# Side-chain swaps in a minibinder against a putative Bacteriovoracales lipoprotein

The target is a putative lipoprotein from Bacteriovoracales, or possibly one domain of it: MRALLLITTLLGLSSCFKTDADGNAYLFENNNRAVISFEFFNADSTLSWYFGIQNQVGTNATDVEGFNSSQYWCIENIYVDMKSGDVSGATFEVVLNDTPMGTPVGFPGGGANFGIAPGDQVKAKMDCSSCVNGYGTINFELGKCD

The starting minibinder is: SIVHLNFPFSISTEEAVAEIEEILEEAGIDLDIDLVENYFQLVKEGKYRKVNLGNVKLERLDEEGTILTSIDV

Predicted starting complex, target first:
Amino acid sequence: MRALLLITTLLGLSSCFKTDADGNAYLFENNNRAVISFEFFNADSTLSWYFGIQNQVGTNATDVEGFNSSQYWCIENIYVDMKSGDVSGATFEVVLNDTPMGTPVGFPGGGANFGIAPGDQVKAKMDCSSCVNGYGTINFELGKCD
Amino acid sequence: SIVHLNFPFSISTEEAVAEIEEILEEAGIDLDIDLVENYFQLVKEGKYRKVNLGNVKLERLDEEGTILTSIDV
Repeated sequence: MRALLLITTLLGLSSCFKTDADGNAYLFENNNRAVISFEFFNADSTLSWYFGIQNQVGTNATDVEGFNSSQYWCIENIYVDMKSGDVSGATFEVVLNDTPMGTPVGFPGGGANFGIAPGDQVKAKMDCSSCVNGYGTINFELGKCD
Repeated sequence: SIVHLNFPFSISTEEAVAEIEEILEEAGIDLDIDLVENYFQLVKEGKYRKVNLGNVKLERLDEEGTILTSIDV
């Protein structure tokens, strides 16, 4: 009986890496993992879009406020959770301190390897030449830098 | 120069966008009006708090019940 309870508790803890769709959010079981999330709505344009915290969007990196890191992180993965529409032709990119990092990934994501220092601002960039009313989240998975 | 328009949430998106379009046309600004319409509606729905389309900026002001539109002409 007690072994079943321990398994249930461990499974519950393994789902602690959750994101808040309304901006920067992360959940720790330990200090080694986090996720930054950015929502996009009705992506239906050929423009470059920049996403910041608290549902900010603009056509230039400086138009939005980024997630401000309080510690060292590494962005290890990008994944996109699409809820509706079609963004299969889009690319997604990390923006550090208003500079796109130059290695965009396609839907639904890809590996990354970018160090973040305390005081760095993190934003997302989306480019789409053929999106149709895309709605979803761009997620940057953070881990401990080696 | 900046033109400020403060639209209540109750305004139809079509009506607000028509006013924005008229200002953009008078100023000779070539901004895709379908983008303005799309993002105005999203701000009206509370999906975005702030949108910057270059010459047009939209900000949702929940306490006032309005959308502040700033047009750089």

Every structure and outcome described here is a computed prediction, and none rests on a measurement.

## The second helix and the approach to the second strand

What does L35→W/R49→N do to the starting binder?

The pair is predicted to weaken binding, so the start remains the best design so far. In the binder's second helix, L35 rests against target W49, and the larger tryptophan also reaches target L47. At binder loop position 49, asparagine keeps the backbone hydrogen bond with target N55 and adds a bond to the backbone of target Q54. These added contacts do not explain the decline, and neither swap can be blamed alone.

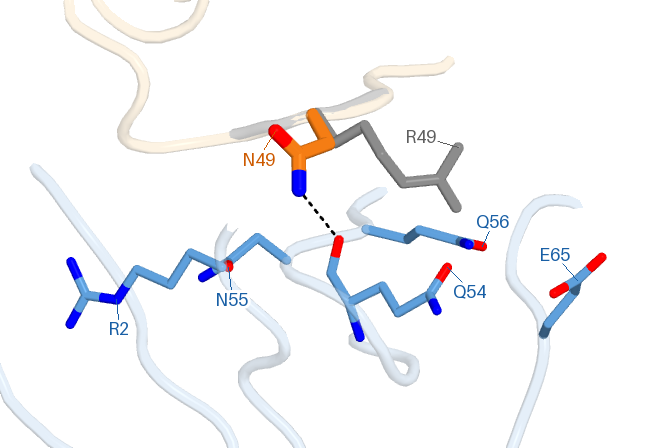
Binder R49→N near target Q54, N55 and Q56, with the old side chain gray, the new one orange and target residues blue. Here and below, any dashes link polar atoms that lie close in one sampled model; some don't hold up in repeat predictions, and the text doesn't count them.

How does the binder respond to N38→R in its second helix?

Predicted affinity is higher, and this becomes the best design so far. Binder N38 makes a hydrogen bond to target N42, whereas arginine lies against that residue and forms a salt bridge with target D44. A long, positively charged side chain probably suits this target loop because it can reach the acidic group.

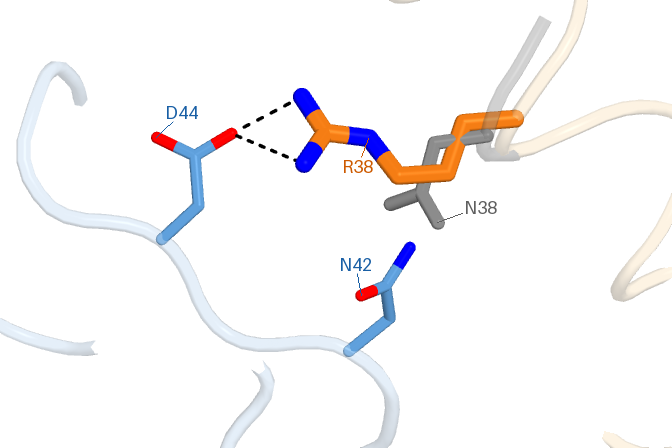
Binder N38→R beside target N42 and D44.

What follows from K50→M in the binder's second strand?

This swap is predicted to weaken binding greatly and is dropped. Binder K50 lies against target Q56 while its backbone pairs with target V57. The methionine design cannot be placed reliably on the target, so its contacts are unknown. Methionine keeps much of lysine's length, which suggests that the charged tip matters.

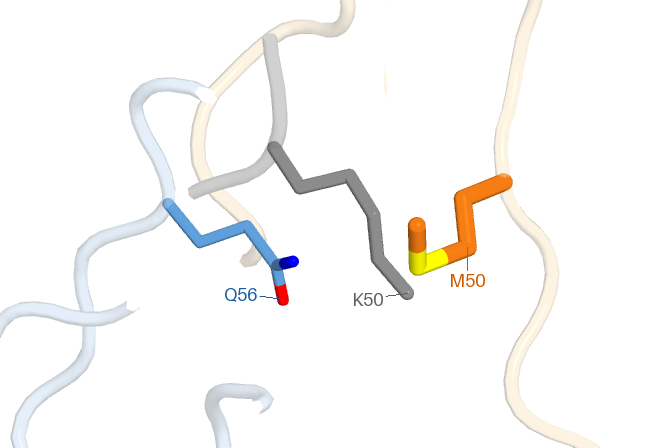
Binder K50→M, overlaid on the earlier design's pose, beside target Q56.

What happens when the binder carries R38→N/K50→I?

Predicted affinity is far lower, so the binder keeps R38 and K50. No dependable arrangement of the complex emerges. One swap removes the charge that pairs with target D44, and the other puts a branched hydrocarbon where lysine meets the polar target Q56. Both may contribute, but their shares cannot be separated.

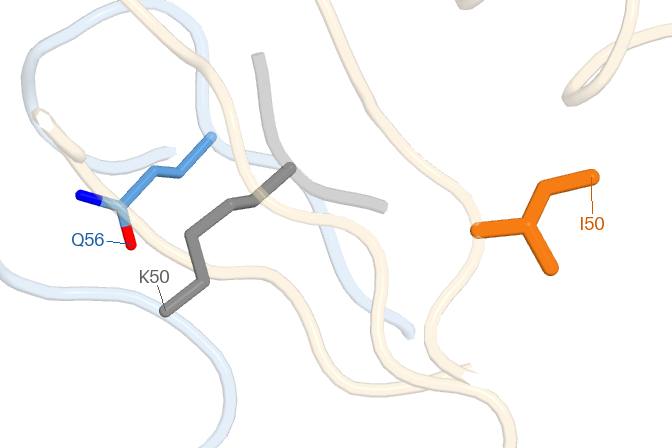
Binder K50→I, superimposed on the earlier design's pose, next to target Q56.

Does R38→K in the binder's helix make a difference?

Predicted affinity is about the same, and R38 stays. Like arginine, lysine touches target N42 and forms the salt bridge with target D44, and it also donates a hydrogen bond to that asparagine's backbone. The useful feature seems to be a positive charge on a long, flexible side chain, which either residue supplies.

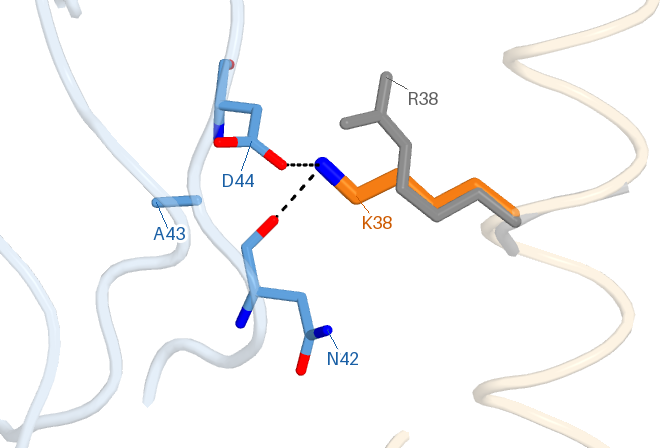
Binder R38→K with target N42, A43 and D44.

## The paired strand and the loop before it

What is the effect of N52→V, farther along the binder's second strand?

It is predicted to stabilize the complex, and V52 joins R38 in the best design so far. Valine gives up asparagine's hydrogen bond to target D63 but still touches that residue and preserves the backbone pairing with target V57 and T59. Nearby, binder K50 gains hydrogen bonds to target Q56 and the backbone of target D63. Valine favors strand geometry, so it may settle this segment in a way that helps the lysine reach its partners.

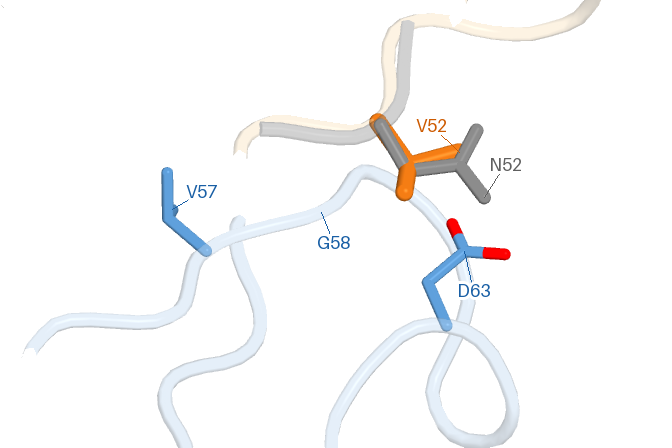
Binder N52→V alongside target V57, G58 and D63.

How does a design with Y48→D in the preceding loop fare?

Its predicted affinity is much lower, and Y48 is retained. The tyrosine hydrogen-bonds to the backbone of target F41 and nestles among target F41, F51, N55 and V57. Aspartate only grazes target F41, N55 and V57. The binder also shifts, and its Y39 loses contact with target V57. A short, charged side chain probably cannot fill this largely hydrophobic site and is costly to shield from water.

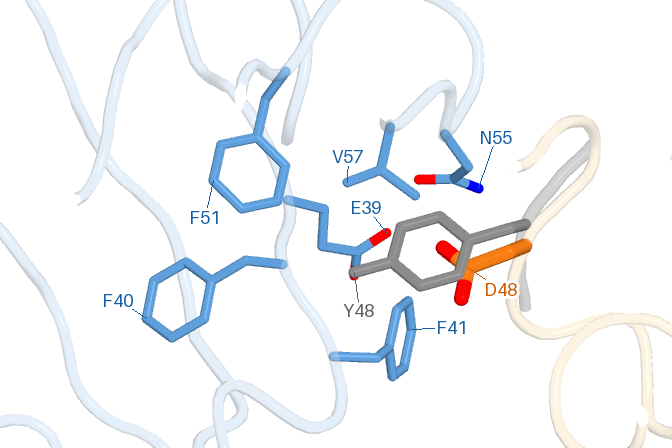
Binder Y48→D among target F41, F51, N55 and V57.

What comes of K47→R/Y48→R in the same binder loop?

Together they are predicted to destabilize the complex severely, and neither is kept. Binder K47 and Y48 both lean on target F41, but the new design's position is too uncertain to assign contacts. Replacing an aromatic ring with a charged group in hydrophobic surroundings is a plausible cause, although the swap at 47 could also contribute.

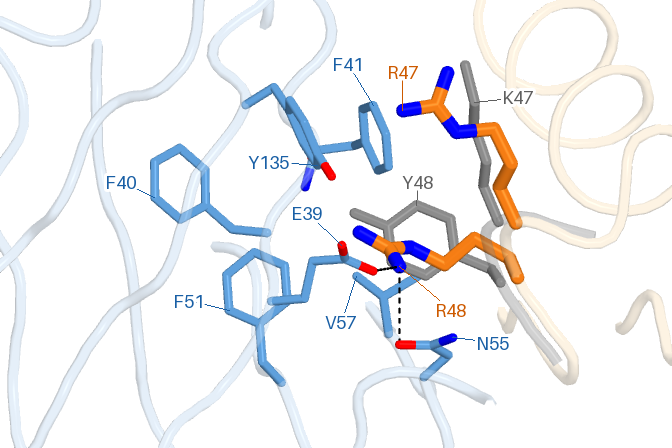
Binder K47→R/Y48→R near target F41, F51, N55 and V57.

What does K50→Y do in the binder's strand?

It is predicted to weaken binding sharply, so lysine stays. In the best design so far, K50 hydrogen-bonds to target Q56 and the backbone of target D63. With tyrosine, no trustworthy binding geometry is found. A rigid, neutral ring presumably cannot stand in for a flexible chain whose amino group serves several partners.

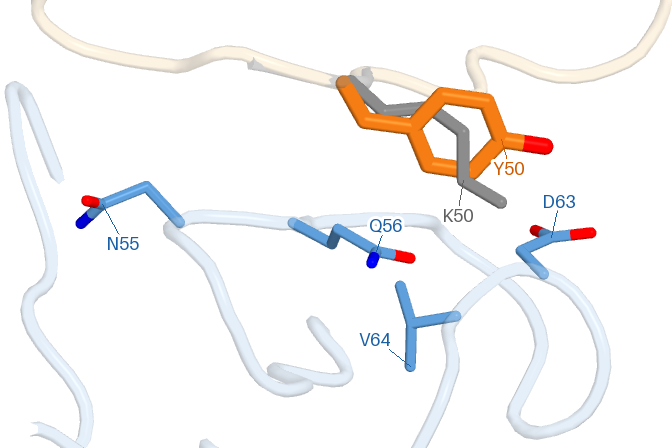
Binder K50→Y, laid onto the earlier design's pose, with target N55, Q56, D63 and V64.

And what about K47→T in the binder's loop?

Predicted affinity is far lower, and the swap is set aside. Threonine touches target F41, as lysine does. Elsewhere, binder Y39 gains a hydrogen bond to the backbone of target N42, while binder Y48 loses contact with target F51. The short, branched residue may disturb how the neighboring tyrosine sits, but these modest changes do not readily explain so large a drop.

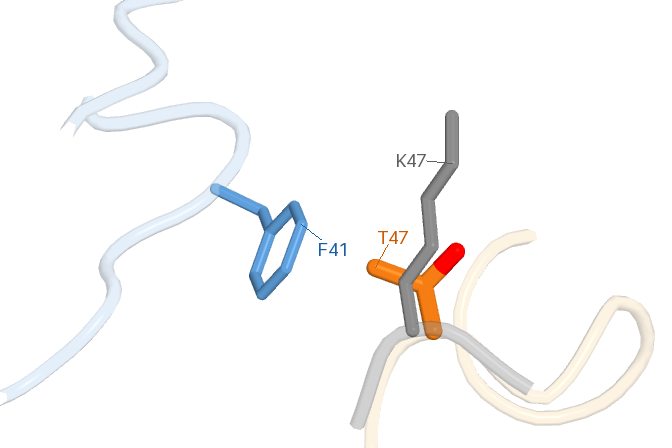
Binder K47→T beside target F41.

Where does K47→F/K50→I leave the binder?

The pair is predicted to destabilize the complex greatly, so both lysines remain. Phenylalanine might seem a natural partner for target F41, but the modelled complex is too uncertain to show whether the rings meet. Isoleucine cannot make lysine's side-chain hydrogen bonds to target Q56 and D63, which may account for part of the loss. Neither swap is tested alone.

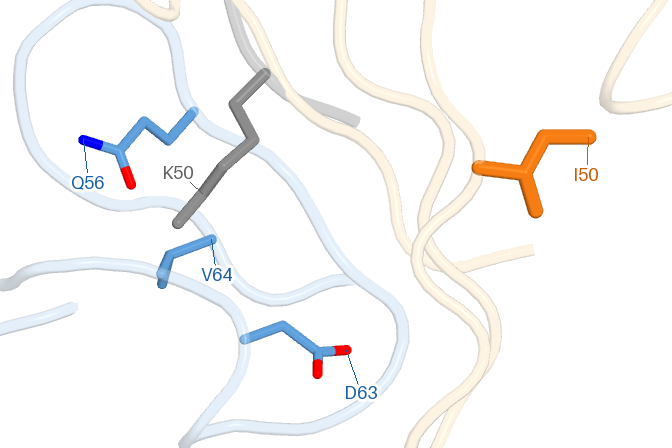
Binder K50→I, overlaid on the earlier design's pose, near target Q56, D63 and V64.

How does the binder take K50→L by itself?

Predicted affinity is much lower, leaving the best design so far unchanged. Leucine has no polar group to offer target Q56 or the backbone of target D63, and this design has no reliable placement. With methionine and tyrosine faring similarly, bulk appears to be no substitute for lysine's amino group.

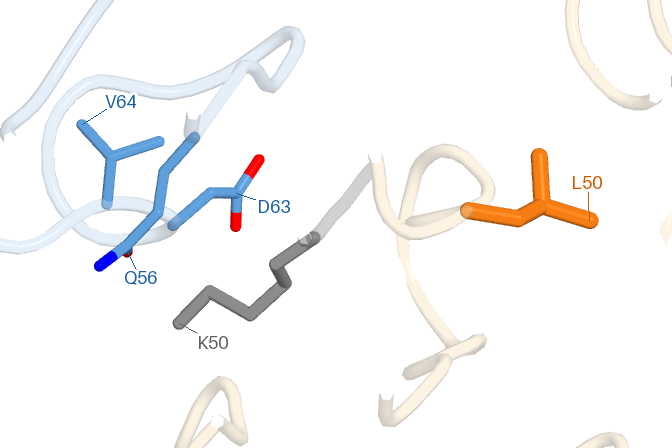
Binder K50→L, superimposed on the earlier design's pose, with target Q56, D63 and V64.

## The far end of the strand and its surroundings

What changes when the binder takes G54→P/L61→N?

These swaps are predicted to strengthen binding, and both enter the best design so far. In the loop after the second strand, binder G54 makes a backbone hydrogen bond to target T59. Proline trades this for a contact with target L47 and may also stiffen the loop. Binder position 61, in the third strand, has no consistent target contact as either residue. Proline is thus the likelier contributor, but no design separates the two.

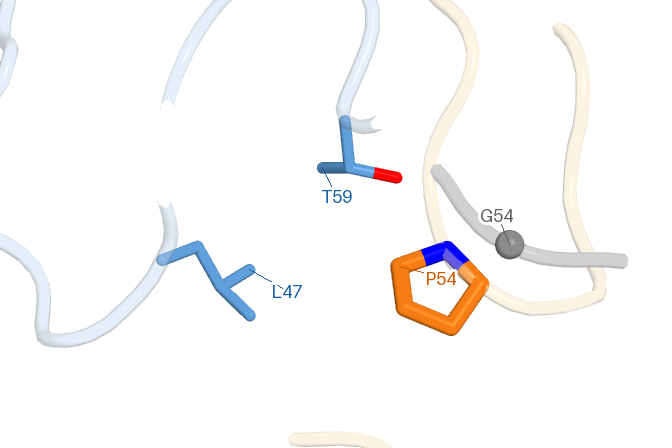
Binder G54→P near target L47 and T59.

What does V52→I, one carbon larger, do for the binder?

It is predicted to weaken binding, and valine stays. Isoleucine preserves the backbone bonds with target V57 and T59 and the contact with target D63. However, binder K50 loses its bond to the backbone of target D63, and binder Y48 no longer touches target N55. The extra bulk seems to act indirectly, by nudging nearby residues away from their partners.

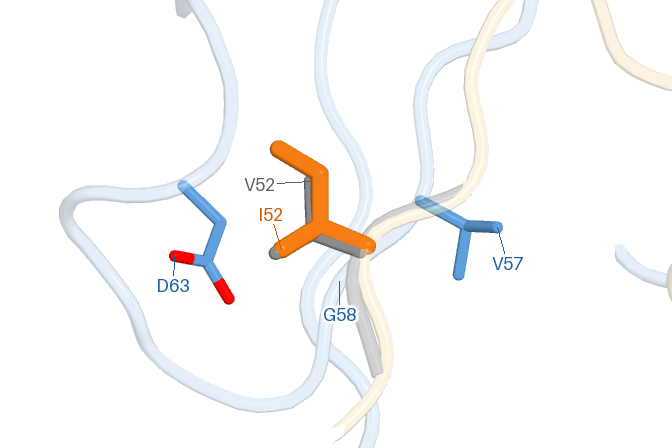
Binder V52→I beside target V57, G58 and D63.

How does R38→N/K50→I play out now that the binder has V52, P54 and N61?

Predicted affinity is lower, though the drop is smaller than before, and the pair is not kept. Binder N38 hydrogen-bonds to target N42 but lacks the salt bridge with target D44. Binder I50 still touches target Q56 and pairs with the backbone of target V57, without lysine's side-chain hydrogen bonds. Those missing polar links probably explain the loss, while the swaps adopted in between may help hold the binder in place.

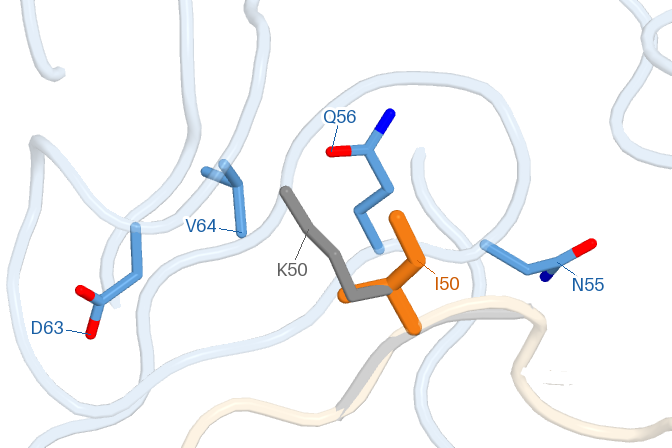
Binder K50→I among target N55, Q56, D63 and V64.

What is the result of V52→H in the binder's strand?

Histidine is predicted to destabilize the complex and is not adopted. It keeps valine's backbone pairing with target V57 and T59 and still rests on target D63. As with isoleucine, binder K50 loses its bond to the backbone of target D63, suggesting that position 52 matters partly through its effect on that lysine.

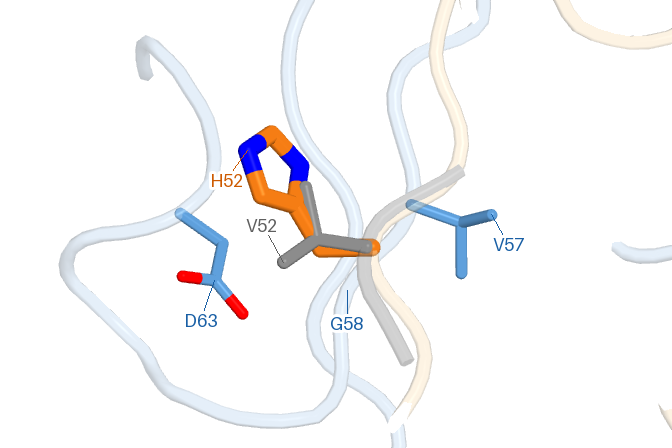
Binder V52→H next to target V57, G58 and D63.

How does a design with R49→G/V52→F compare?

Its predicted affinity is lower, so the binder retains R49 and V52. Glycine keeps the backbone bond with target N55 but loses arginine's contact with target Q54. Phenylalanine maintains the strand pairing and touches target G58 as well as D63, yet binder K50 loses its hydrogen bonds to target Q56 and the backbone of target D63. A looser loop, a crowded strand or both could be responsible.

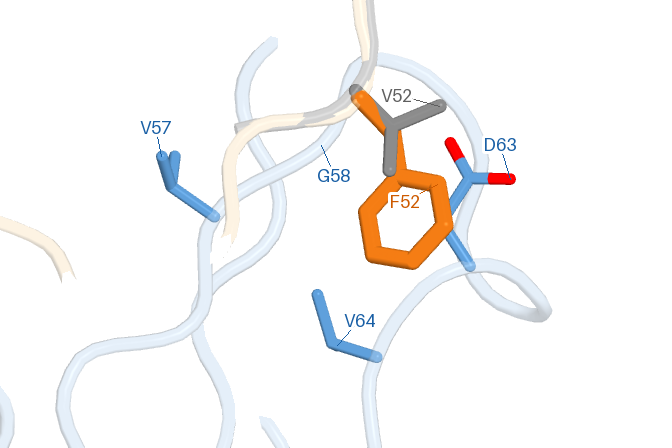
Binder V52→F with target V57, G58, D63 and V64.

## The interface as a whole

The best design overall carries N38→R/N52→V/G54→P/L61→N. Its predicted affinity is far higher than that of the start, and its interface is modelled with confidence.

Its sequence is: SIVHLNFPFSISTEEAVAEIEEILEEAGIDLDIDLVERYFQLVKEGKYRKVVLPNVKLERNDEEGTILTSIDV

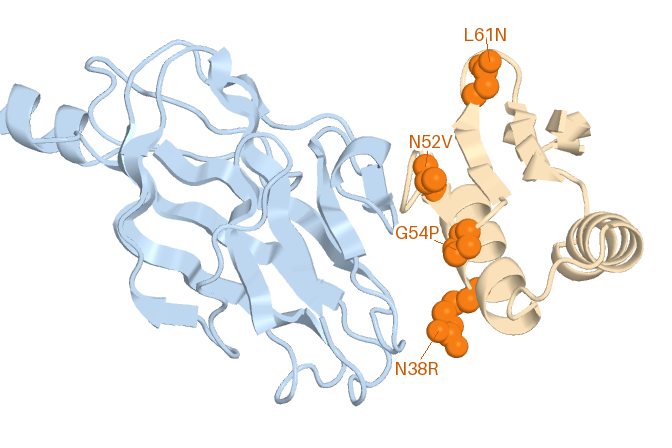
The whole final complex, with the target pale blue, the binder pale orange and side chains that differ from the start as orange spheres.

What does this target want from a binder?

The predictions favor a binder whose backbone at positions 49, 50 and 52 pairs with target N55, V57 and T59. Along that stretch they prefer lysine at 50, to reach target Q56 and D63, and compact valine at 52. In the preceding loop, they favor tyrosine at 48 against target F41, F51 and V57, with lysine beside it at 47.

At binder position 38, arginine or lysine supplies a positive charge for target D44. Binder L35, Y39 and L53 cover target W49, and binder P54 meets target L47, although no design isolates their contributions.

The predictions argue against a charged replacement for binder Y48, threonine at 47, hydrophobic or aromatic replacements for K50, and side chains larger than valine at 52. A swap that keeps its own contacts can still lower predicted affinity, so the placement of binder Y48 and K50 is worth checking after any nearby change.